# Designing a nanobody against an AraC family regulator

The target is an AraC family transcriptional regulator from Pseudomonadota, possibly a single domain of it.

Target sequence: MIPGGRCAVLRVVGNTDNLEPAALYLYRDWLPASGEEVRDFPLYCQRLAFLPEVPEHEAIAELFLPLK

Starting nanobody, numbered sequentially like the target: DVQLVESGGGVVQPGGSLRLSCVASGYSLRLGSVGWYRQAPGKEREKVAHITTAGSTDYADSAKGRFTISRDESKNTVYLQMNSLRPEDTAAYYCRADAHFLDRSYWGQGTLVTVSS

Predicted structure:
């Protein structure tokens, strides 16, 4: 189930190994600078384009950080 | 490779304290929720404590007021401070990390806690 409400959204291109660095950026760099507060719901991911429809280096996912 | 390694278990008298540690490698514990579970011989594994990415904590009734979960991002470690230990706290204690954005969960191998006279 995808929660409603405000989210910071970050698009990530490439294989799954790119997801962790992007998630760390949201928590360590973006969030402290943003002035936002997170909701008590975990960071989640939606895959927009992936194998077999596209090669791995063209895969697209979006990370969602739920905000208050 | 993700590994969770628990430590800090041992033998302690009733009323004593222990601090368990769960150190992760290959995954940053900041990115998901982390919990402590325990399993006594002949019993099912049960949740003891849980901490979310937002820092909210939740405890089993048997642990409330005695146990405290905390996270130290700089050491990629989650702790369970156990005070006022009782014989019924005797169990193997396991760390579990949930990486929700990867749809994965990771378990440690466990550390044994024995509370006896």
């Amino acid at each position: 189930m995808i929660p409603g409400g405000r989210c910071a959204v970050l698009r990530v291109v490439g294989n799954t190994d790119n997801l962790e660095p992007a998630a760390l950026y949201l928590y360590r760099d973006w969030l402290p600078a943003s002035g936002e507060e997170v909701r008590d719901f975990p960071l989640y991911c939606q895959r927009l384009a992936f194998l077999p429809e596209v090669p791995e280096h063209e895969a697209i996912a979006e990370l969602f950080l739920p905000l208050k | 490779d993700v590994q969770l390694v628990e430590s800090g278990g041992g033998v302690v008298q009733p009323g004593g304290s222990l601090r368990l540690s769960c150190v992760a490698s290959g995954y940053s514990l900041r990115l998901g929720s982390v919990g402590w579970y325990r399993q006594a011989p002949g019993k099912e594994r049960e949740k003891v404590a849980h901490i979310t990415t937002a820092g909210s904590t939740d405890y089993a009734d048997s642990a409330k007021g005695r146990f405290t979960i905390s996270r130290d991002e700089s050491k990629n470690t989650v702790y369970l401070q156990m005070n006022s230990l009782r014989p019924e706290d005797t169990a193997a204690y396991y760390c579990r990390a949930d990486a929700h954005f990867l749809d994965r969960s990771y378990w440690g191998q466990g550390t044994l806690v024995t509370v006896s006279s």

All complexes here are predicted, and their effects on binding are computed rather than measured.

## CDR1 and the target helix

What does S28D do in the binder's CDR1? The mutant underperforms in silico against the parent sequence, meaning the best design so far, and cannot be placed reliably on the target. Ser28 made a backbone hydrogen bond to target Glu20, so an aspartate here may be repelled by that acid.

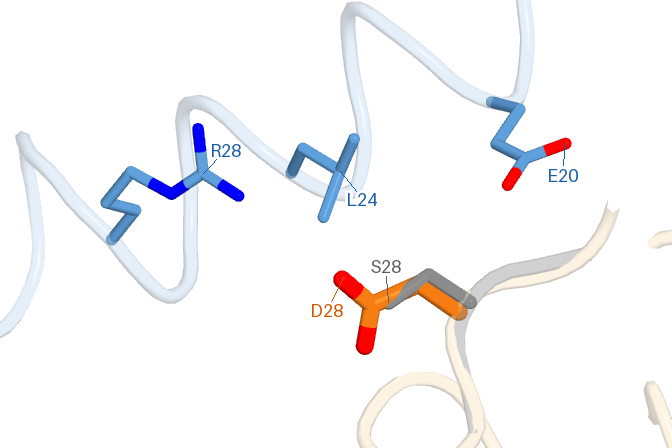
S28D near target Glu20, Leu24 and Arg28, with the old side chain gray, the new one orange and target residues blue. Throughout, dashed lines are the polar contacts of just the one model drawn; the discussion ignores those that don't recur across predictions.

How do R30W, L31Y and G32S fare together? They outperform the parent sequence in silico, and all three are kept. Arg30 touched only target Tyr27, whereas Trp30 also reaches Leu24 and Arg28. Tyr31 retains leucine's contacts with target Glu20, Ala23, Leu24 and Tyr27 and adds a hydrogen bond to Glu20. Position 32 makes no lasting contact either way. Broader coverage of the helix may outweigh the losses, which include binder Ser28's hydrogen bond and binder Glu73's salt bridge to target Arg28.

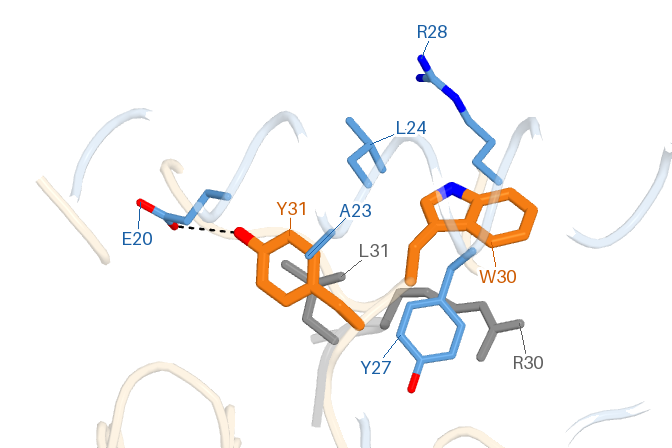
L31Y and R30W beside target Glu20, Ala23, Leu24, Tyr27 and Arg28.

What follows from Y31I? This replacement underperforms in silico. Isoleucine touches the same four target residues but cannot hydrogen bond to Glu20 through its side chain. Binder Ser28 regains its backbone bond to Glu20, apparently without making up the difference.

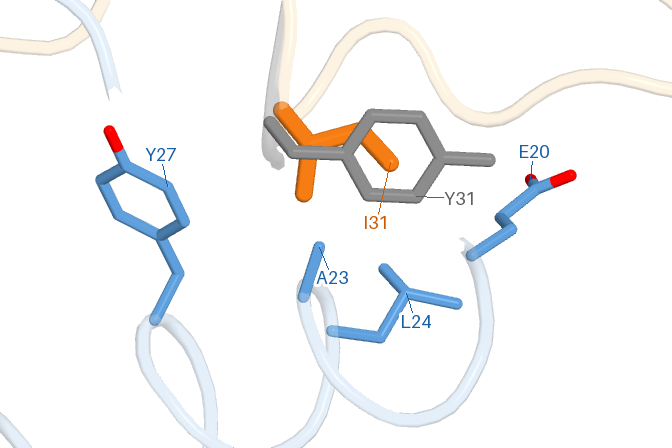
Y31I with target Glu20, Ala23, Leu24 and Tyr27.

## CDR1 and CDR3 together

What happens with Y27R and S28A in CDR1, plus F101M in CDR3? The mutant underperforms by a wide margin in silico. Binder Tyr27 only grazed target Glu20, while Arg27 meets Leu24 but brings a positive charge near target Arg28. Position 28 remains peripheral. Met101 keeps phenylalanine's contacts with target Leu19, Ala23, Leu43 and Leu63 but loses Tyr44. Both repulsion and reduced packing could contribute.

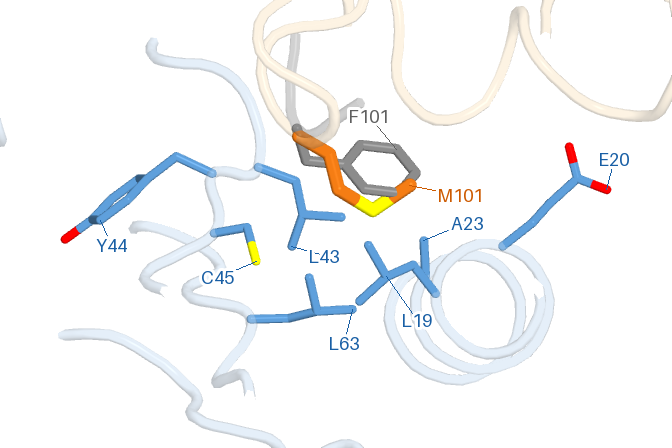
F101M among target Leu19, Glu20, Ala23, Leu43, Tyr44, Cys45 and Leu63.

How does the binder respond to W30F, Y31F and F101M? It underperforms badly in silico, with no dependable binding geometry. The replacements shrink the ring at 30, remove the hydroxyl at 31 and take away the ring at 101. All remain hydrophobic, which suggests that hydrophobicity alone is not enough.

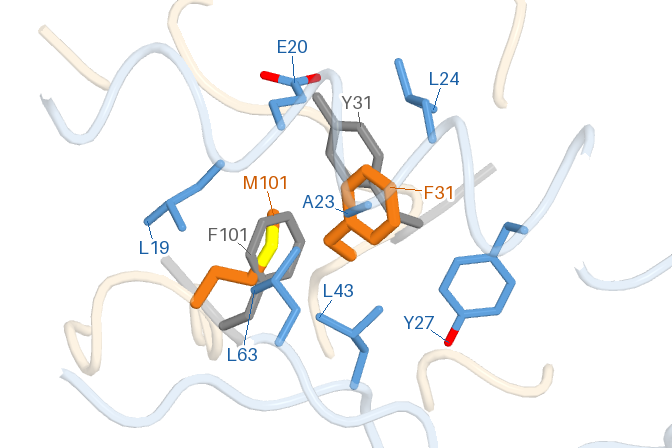
F101M and Y31F near target Leu19, Glu20, Ala23, Leu24, Tyr27, Leu43 and Leu63.

## CDR2 and the other binding loops

What does A54R bring to CDR2? In silico, it underperforms the parent sequence by far. Ala54 rested against target Asp40, but the arginine lies against Val38 and forms no salt bridge. A long side chain may fit poorly here, even with an acid nearby.

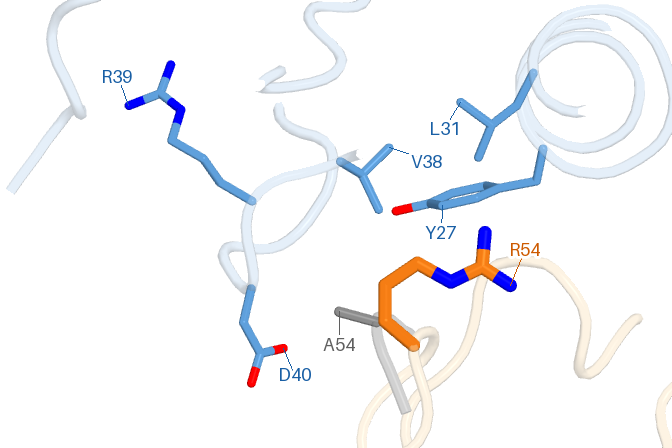
A54R with target Tyr27, Leu31, Val38, Arg39 and Asp40.

What about Y31L, S56I and F101R? The combination strongly underperforms in silico, leaving its placement uncertain. Leu31 and Ile56 lack the hydroxyls of residues that bonded to target Glu20 and Asp40, respectively. Arg101 puts a charge where phenylalanine sat among mostly nonpolar groups. Their separate effects are unknown.

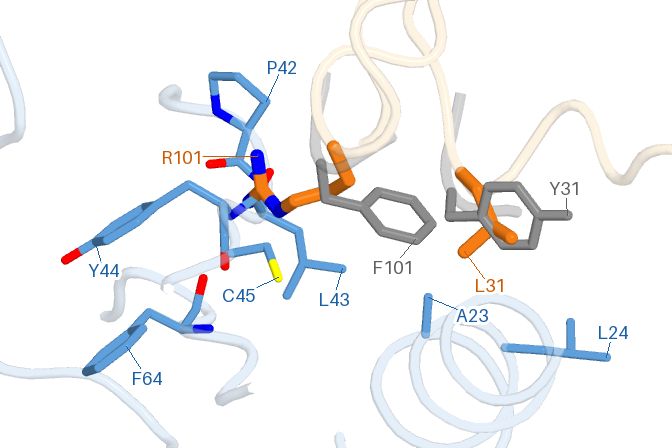
F101R and Y31L laid onto the parent's pose, near target Ala23, Leu24, Pro42, Leu43, Tyr44, Cys45 and Phe64.

How do Y31F, H100A and F101Q compare with the parent sequence? They underperform it heavily in silico, and no trustworthy complex emerges. Besides removing Tyr31's hydroxyl, they strip two rings from CDR3, including His100, which lay against target Pro42 and Tyr44. Alanine and glutamine probably cover that surface less well.

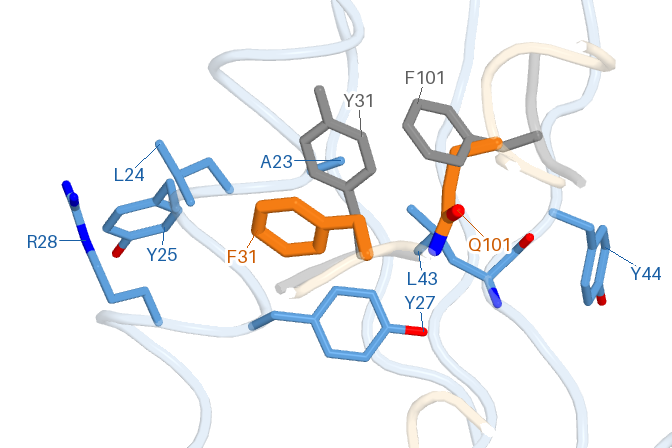
F101Q and Y31F laid onto the parent's pose, with target Ala23, Leu24, Tyr25, Tyr27, Arg28, Leu43 and Tyr44.

What is the effect of G26H in CDR1 with T53I and A54G in CDR2? This mutant underperforms severely in silico and has no reliable docking position. Gly26 had no regular target contact. Isoleucine cannot reproduce Thr53's hydrogen bond to target Tyr27, and glycine lacks the methyl group that Ala54 offered Asp40. Changing glycines could also alter loop shape.

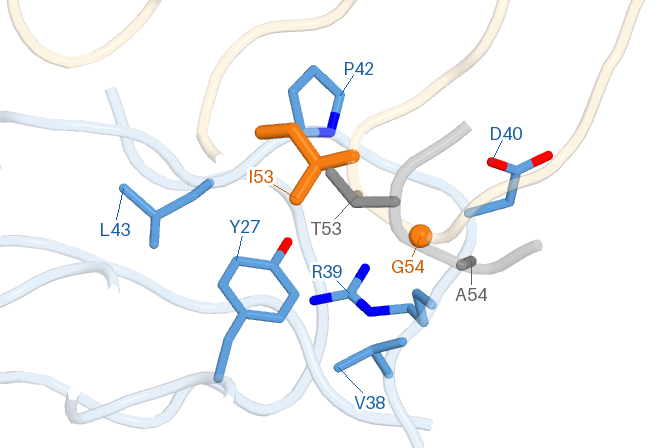
T53I and A54G near target Tyr27, Val38, Arg39, Asp40, Pro42 and Leu43.

## Ring positions in CDR1 and CDR3

What does W30Q do alone? It underperforms greatly in silico, and the predicted arrangement becomes unreliable. Tryptophan spanned target Leu24, Tyr27 and Arg28, a surface that the smaller, polar glutamine probably cannot cover.

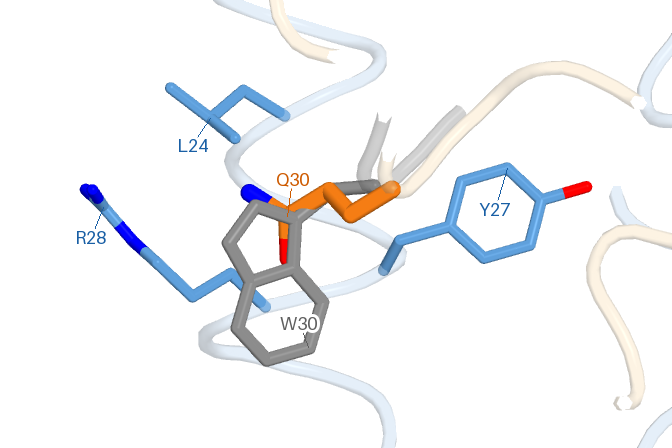
W30Q laid onto the parent's pose, facing target Leu24, Tyr27 and Arg28.

And Y31F alone? The mutant underperforms sharply in silico, without a credible placement. Only the hydroxyl is removed, which points to the hydrogen bond with target Glu20 as valuable. Yet leucine and isoleucine both gave modelled complexes without that group, so the lost bond does not fully explain the size of the drop.

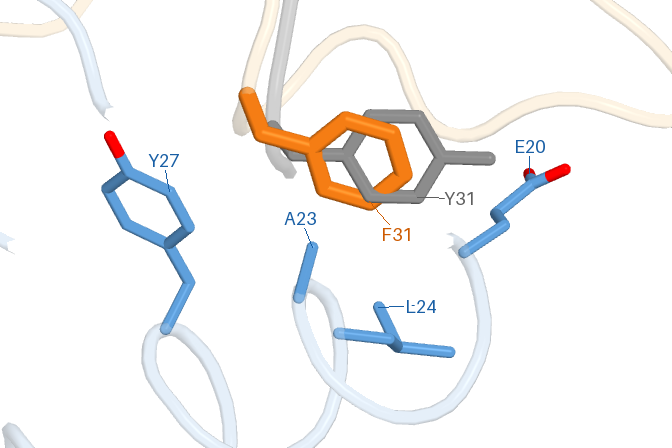
Y31F beside target Glu20, Ala23, Leu24 and Tyr27.

What comes of H100F? It outperforms in silico and joins the parent sequence. Phenylalanine keeps histidine's contacts with target Pro42 and Tyr44 and adds Phe41, while binder Phe101 regains contact with Glu20. A larger, less polar ring seems to suit this patch of proline and aromatics.

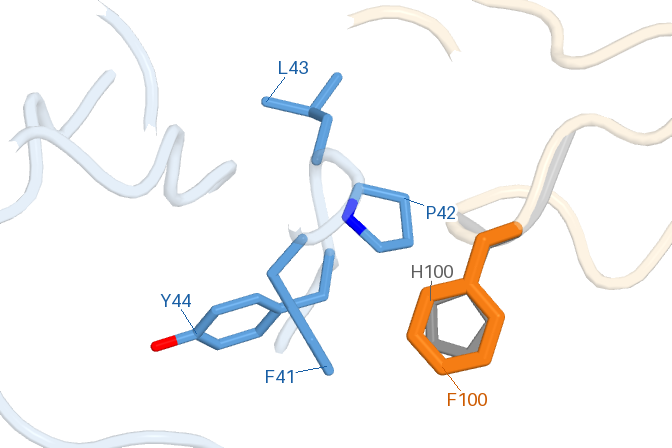
H100F against target Phe41, Pro42, Leu43 and Tyr44.

How does W30E fare? In silico it underperforms by a large margin, with no settled position on the target. Glutamate could in principle pair with target Arg28, but that possibility apparently cannot replace tryptophan's broad packing along the helix.

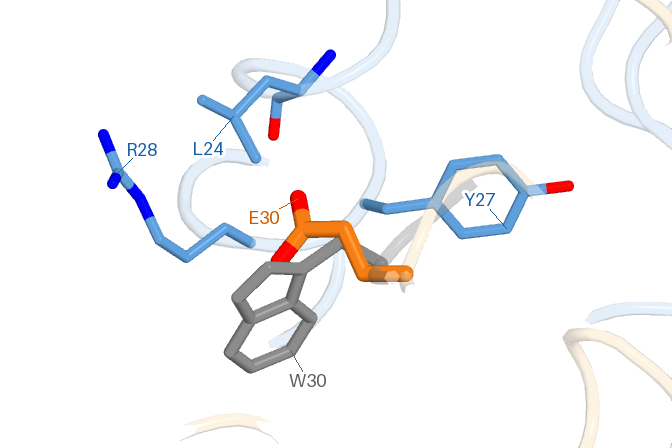
W30E laid onto the parent's pose, near target Leu24, Tyr27 and Arg28.

## Across the three CDRs

What do S28T, S56R and D103E do together? The mutant outperforms in silico and becomes the parent sequence. Ser56 hydrogen bonded to target Asp40, whereas Arg56 lies against it and forms a salt bridge. Neither Thr28 nor Glu103 holds a steady contact. Binder Tyr27 picks up target Leu24, while target Tyr27 loses its contact with Trp30 and its hydrogen bond with Thr53. The salt bridge is a plausible source of the gain, though Arg56 is not tested alone.

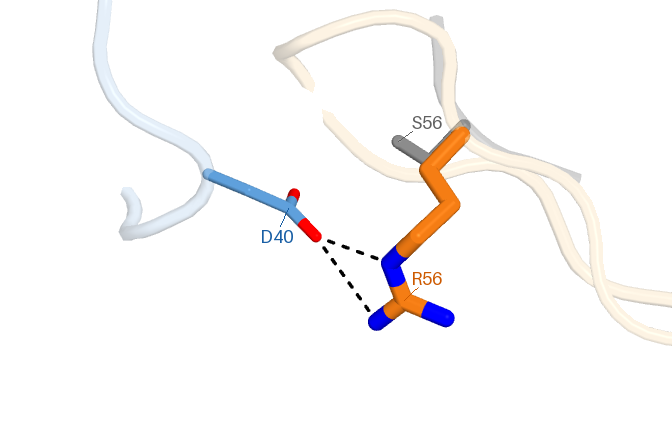
S56R beside target Asp40.

What results from F100G? This replacement underperforms dramatically in silico. The contacts with target Phe41, Pro42 and Tyr44 vanish, and binder Phe101 loses Glu20 and Leu63, although Thr53 recovers its hydrogen bond. The ring at 100 may both cover its own patch and help position its neighbor.

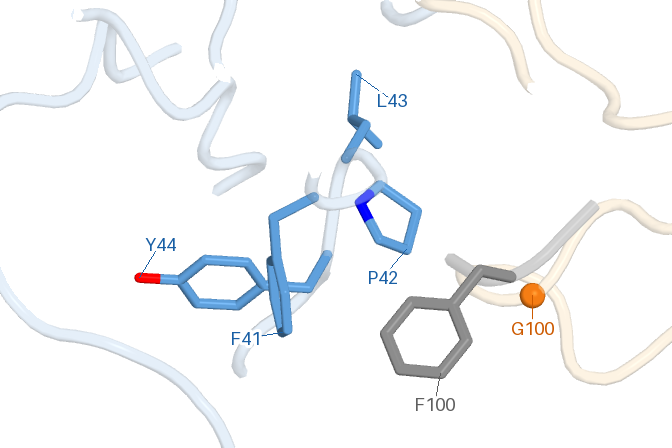
F100G with target Phe41, Pro42, Leu43 and Tyr44.

Where do Y31V, F101K and R104N leave the design? It underperforms by far in silico, and its binding mode is unresolved. Valine cannot supply Tyr31's bond to target Glu20, and lysine brings charge into Phe101's largely hydrophobic site. Binder Arg104 only brushed Glu20, so its replacement may matter less.

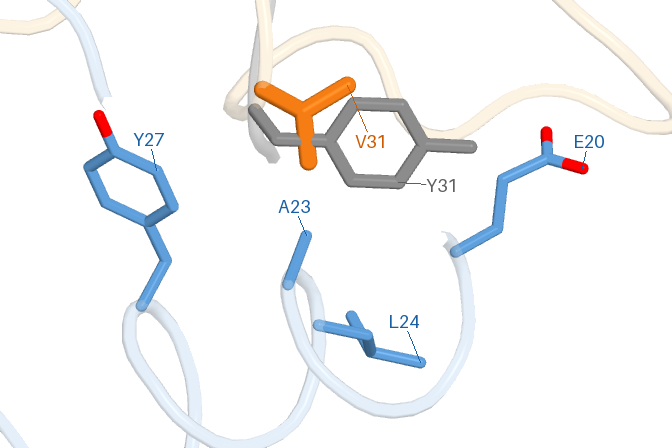
Y31V laid onto the parent's pose, beside target Glu20, Ala23, Leu24 and Tyr27.

How about Y31F, R56Q and F100Y? Together they underperform steeply in silico, yielding no convincing complex. Glutamine cannot form Arg56's salt bridge with target Asp40, and Tyr100 adds a hydroxyl to the ring that met Phe41, Pro42 and Tyr44. Y31F was already very costly alone, so little can be concluded about the other two.

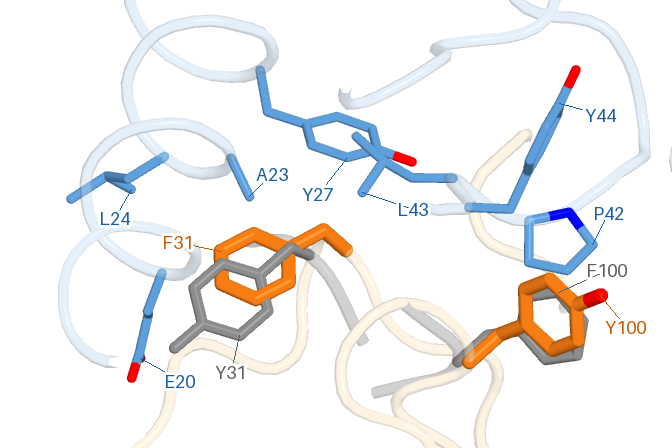
Y31F and F100Y near target Glu20, Ala23, Leu24, Tyr27, Pro42, Leu43 and Tyr44.

What does L102S change in CDR3? The mutant underperforms substantially in silico and cannot be positioned with confidence. Leu102 lay against target Leu19 and Glu20, and serine is probably too short and polar to take over that packing.

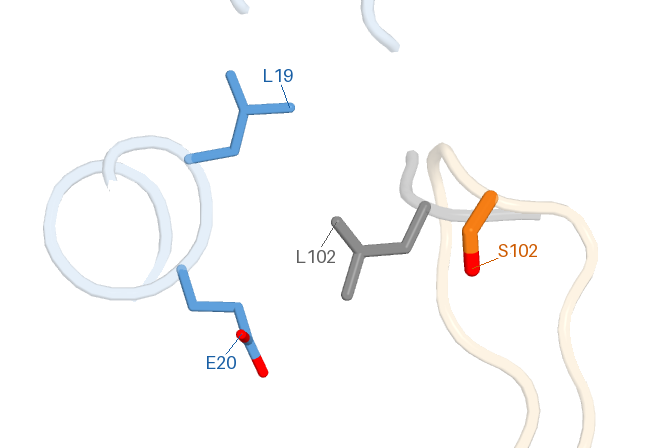
L102S laid onto the parent's pose, near target Leu19 and Glu20.

## What this target wants from a binder

The best design carries S28T, R30W, L31Y, G32S, S56R, H100F and D103E. It far outperforms the starting nanobody in silico, and its interface is predicted with confidence.

Final sequence: DVQLVESGGGVVQPGGSLRLSCVASGYTLWYSSVGWYRQAPGKEREKVAHITTAGRTDYADSAKGRFTISRDESKNTVYLQMNSLRPEDTAAYYCRADAFFLERSYWGQGTLVTVSS

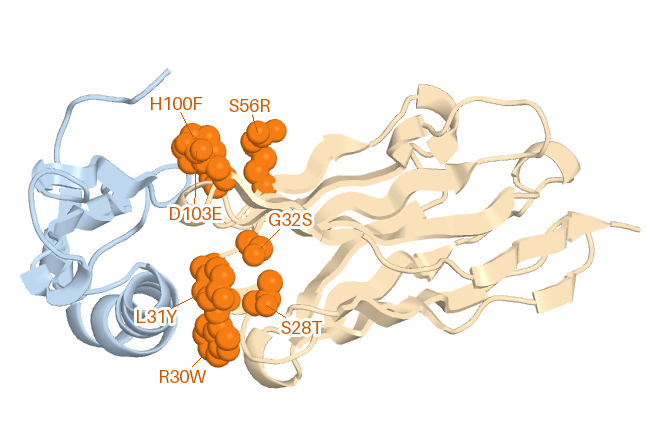
The final complex, with the target pale blue, the binder pale orange and side chains that differ from the start as orange spheres.

Along the target helix, the predictions favor a broad ring at binder position 30, where tryptophan covers Leu24 and Arg28, and tyrosine at 31, which both packs and hydrogen bonds to Glu20.

In CDR3 they favor large nonpolar side chains: Phe100 against target Phe41, Pro42 and Tyr44, and Leu102 against Leu19 and Glu20. Binder Phe101 reaches both the helix and target Leu43, Tyr44 and Leu63. Every mutant replacing it underperforms, though each also carries other replacements.

Around target Asp40, the favored CDR2 has a hydrogen bond from Thr52, a small alanine at 54 and probably a positive charge at 56, with Thr53 resting on target Tyr27.

In the binder, the predictions argue against aspartate at 28, glutamine or glutamate at 30, losing the tyrosine at 31, arginine at 54, glycine at 100 and serine at 102.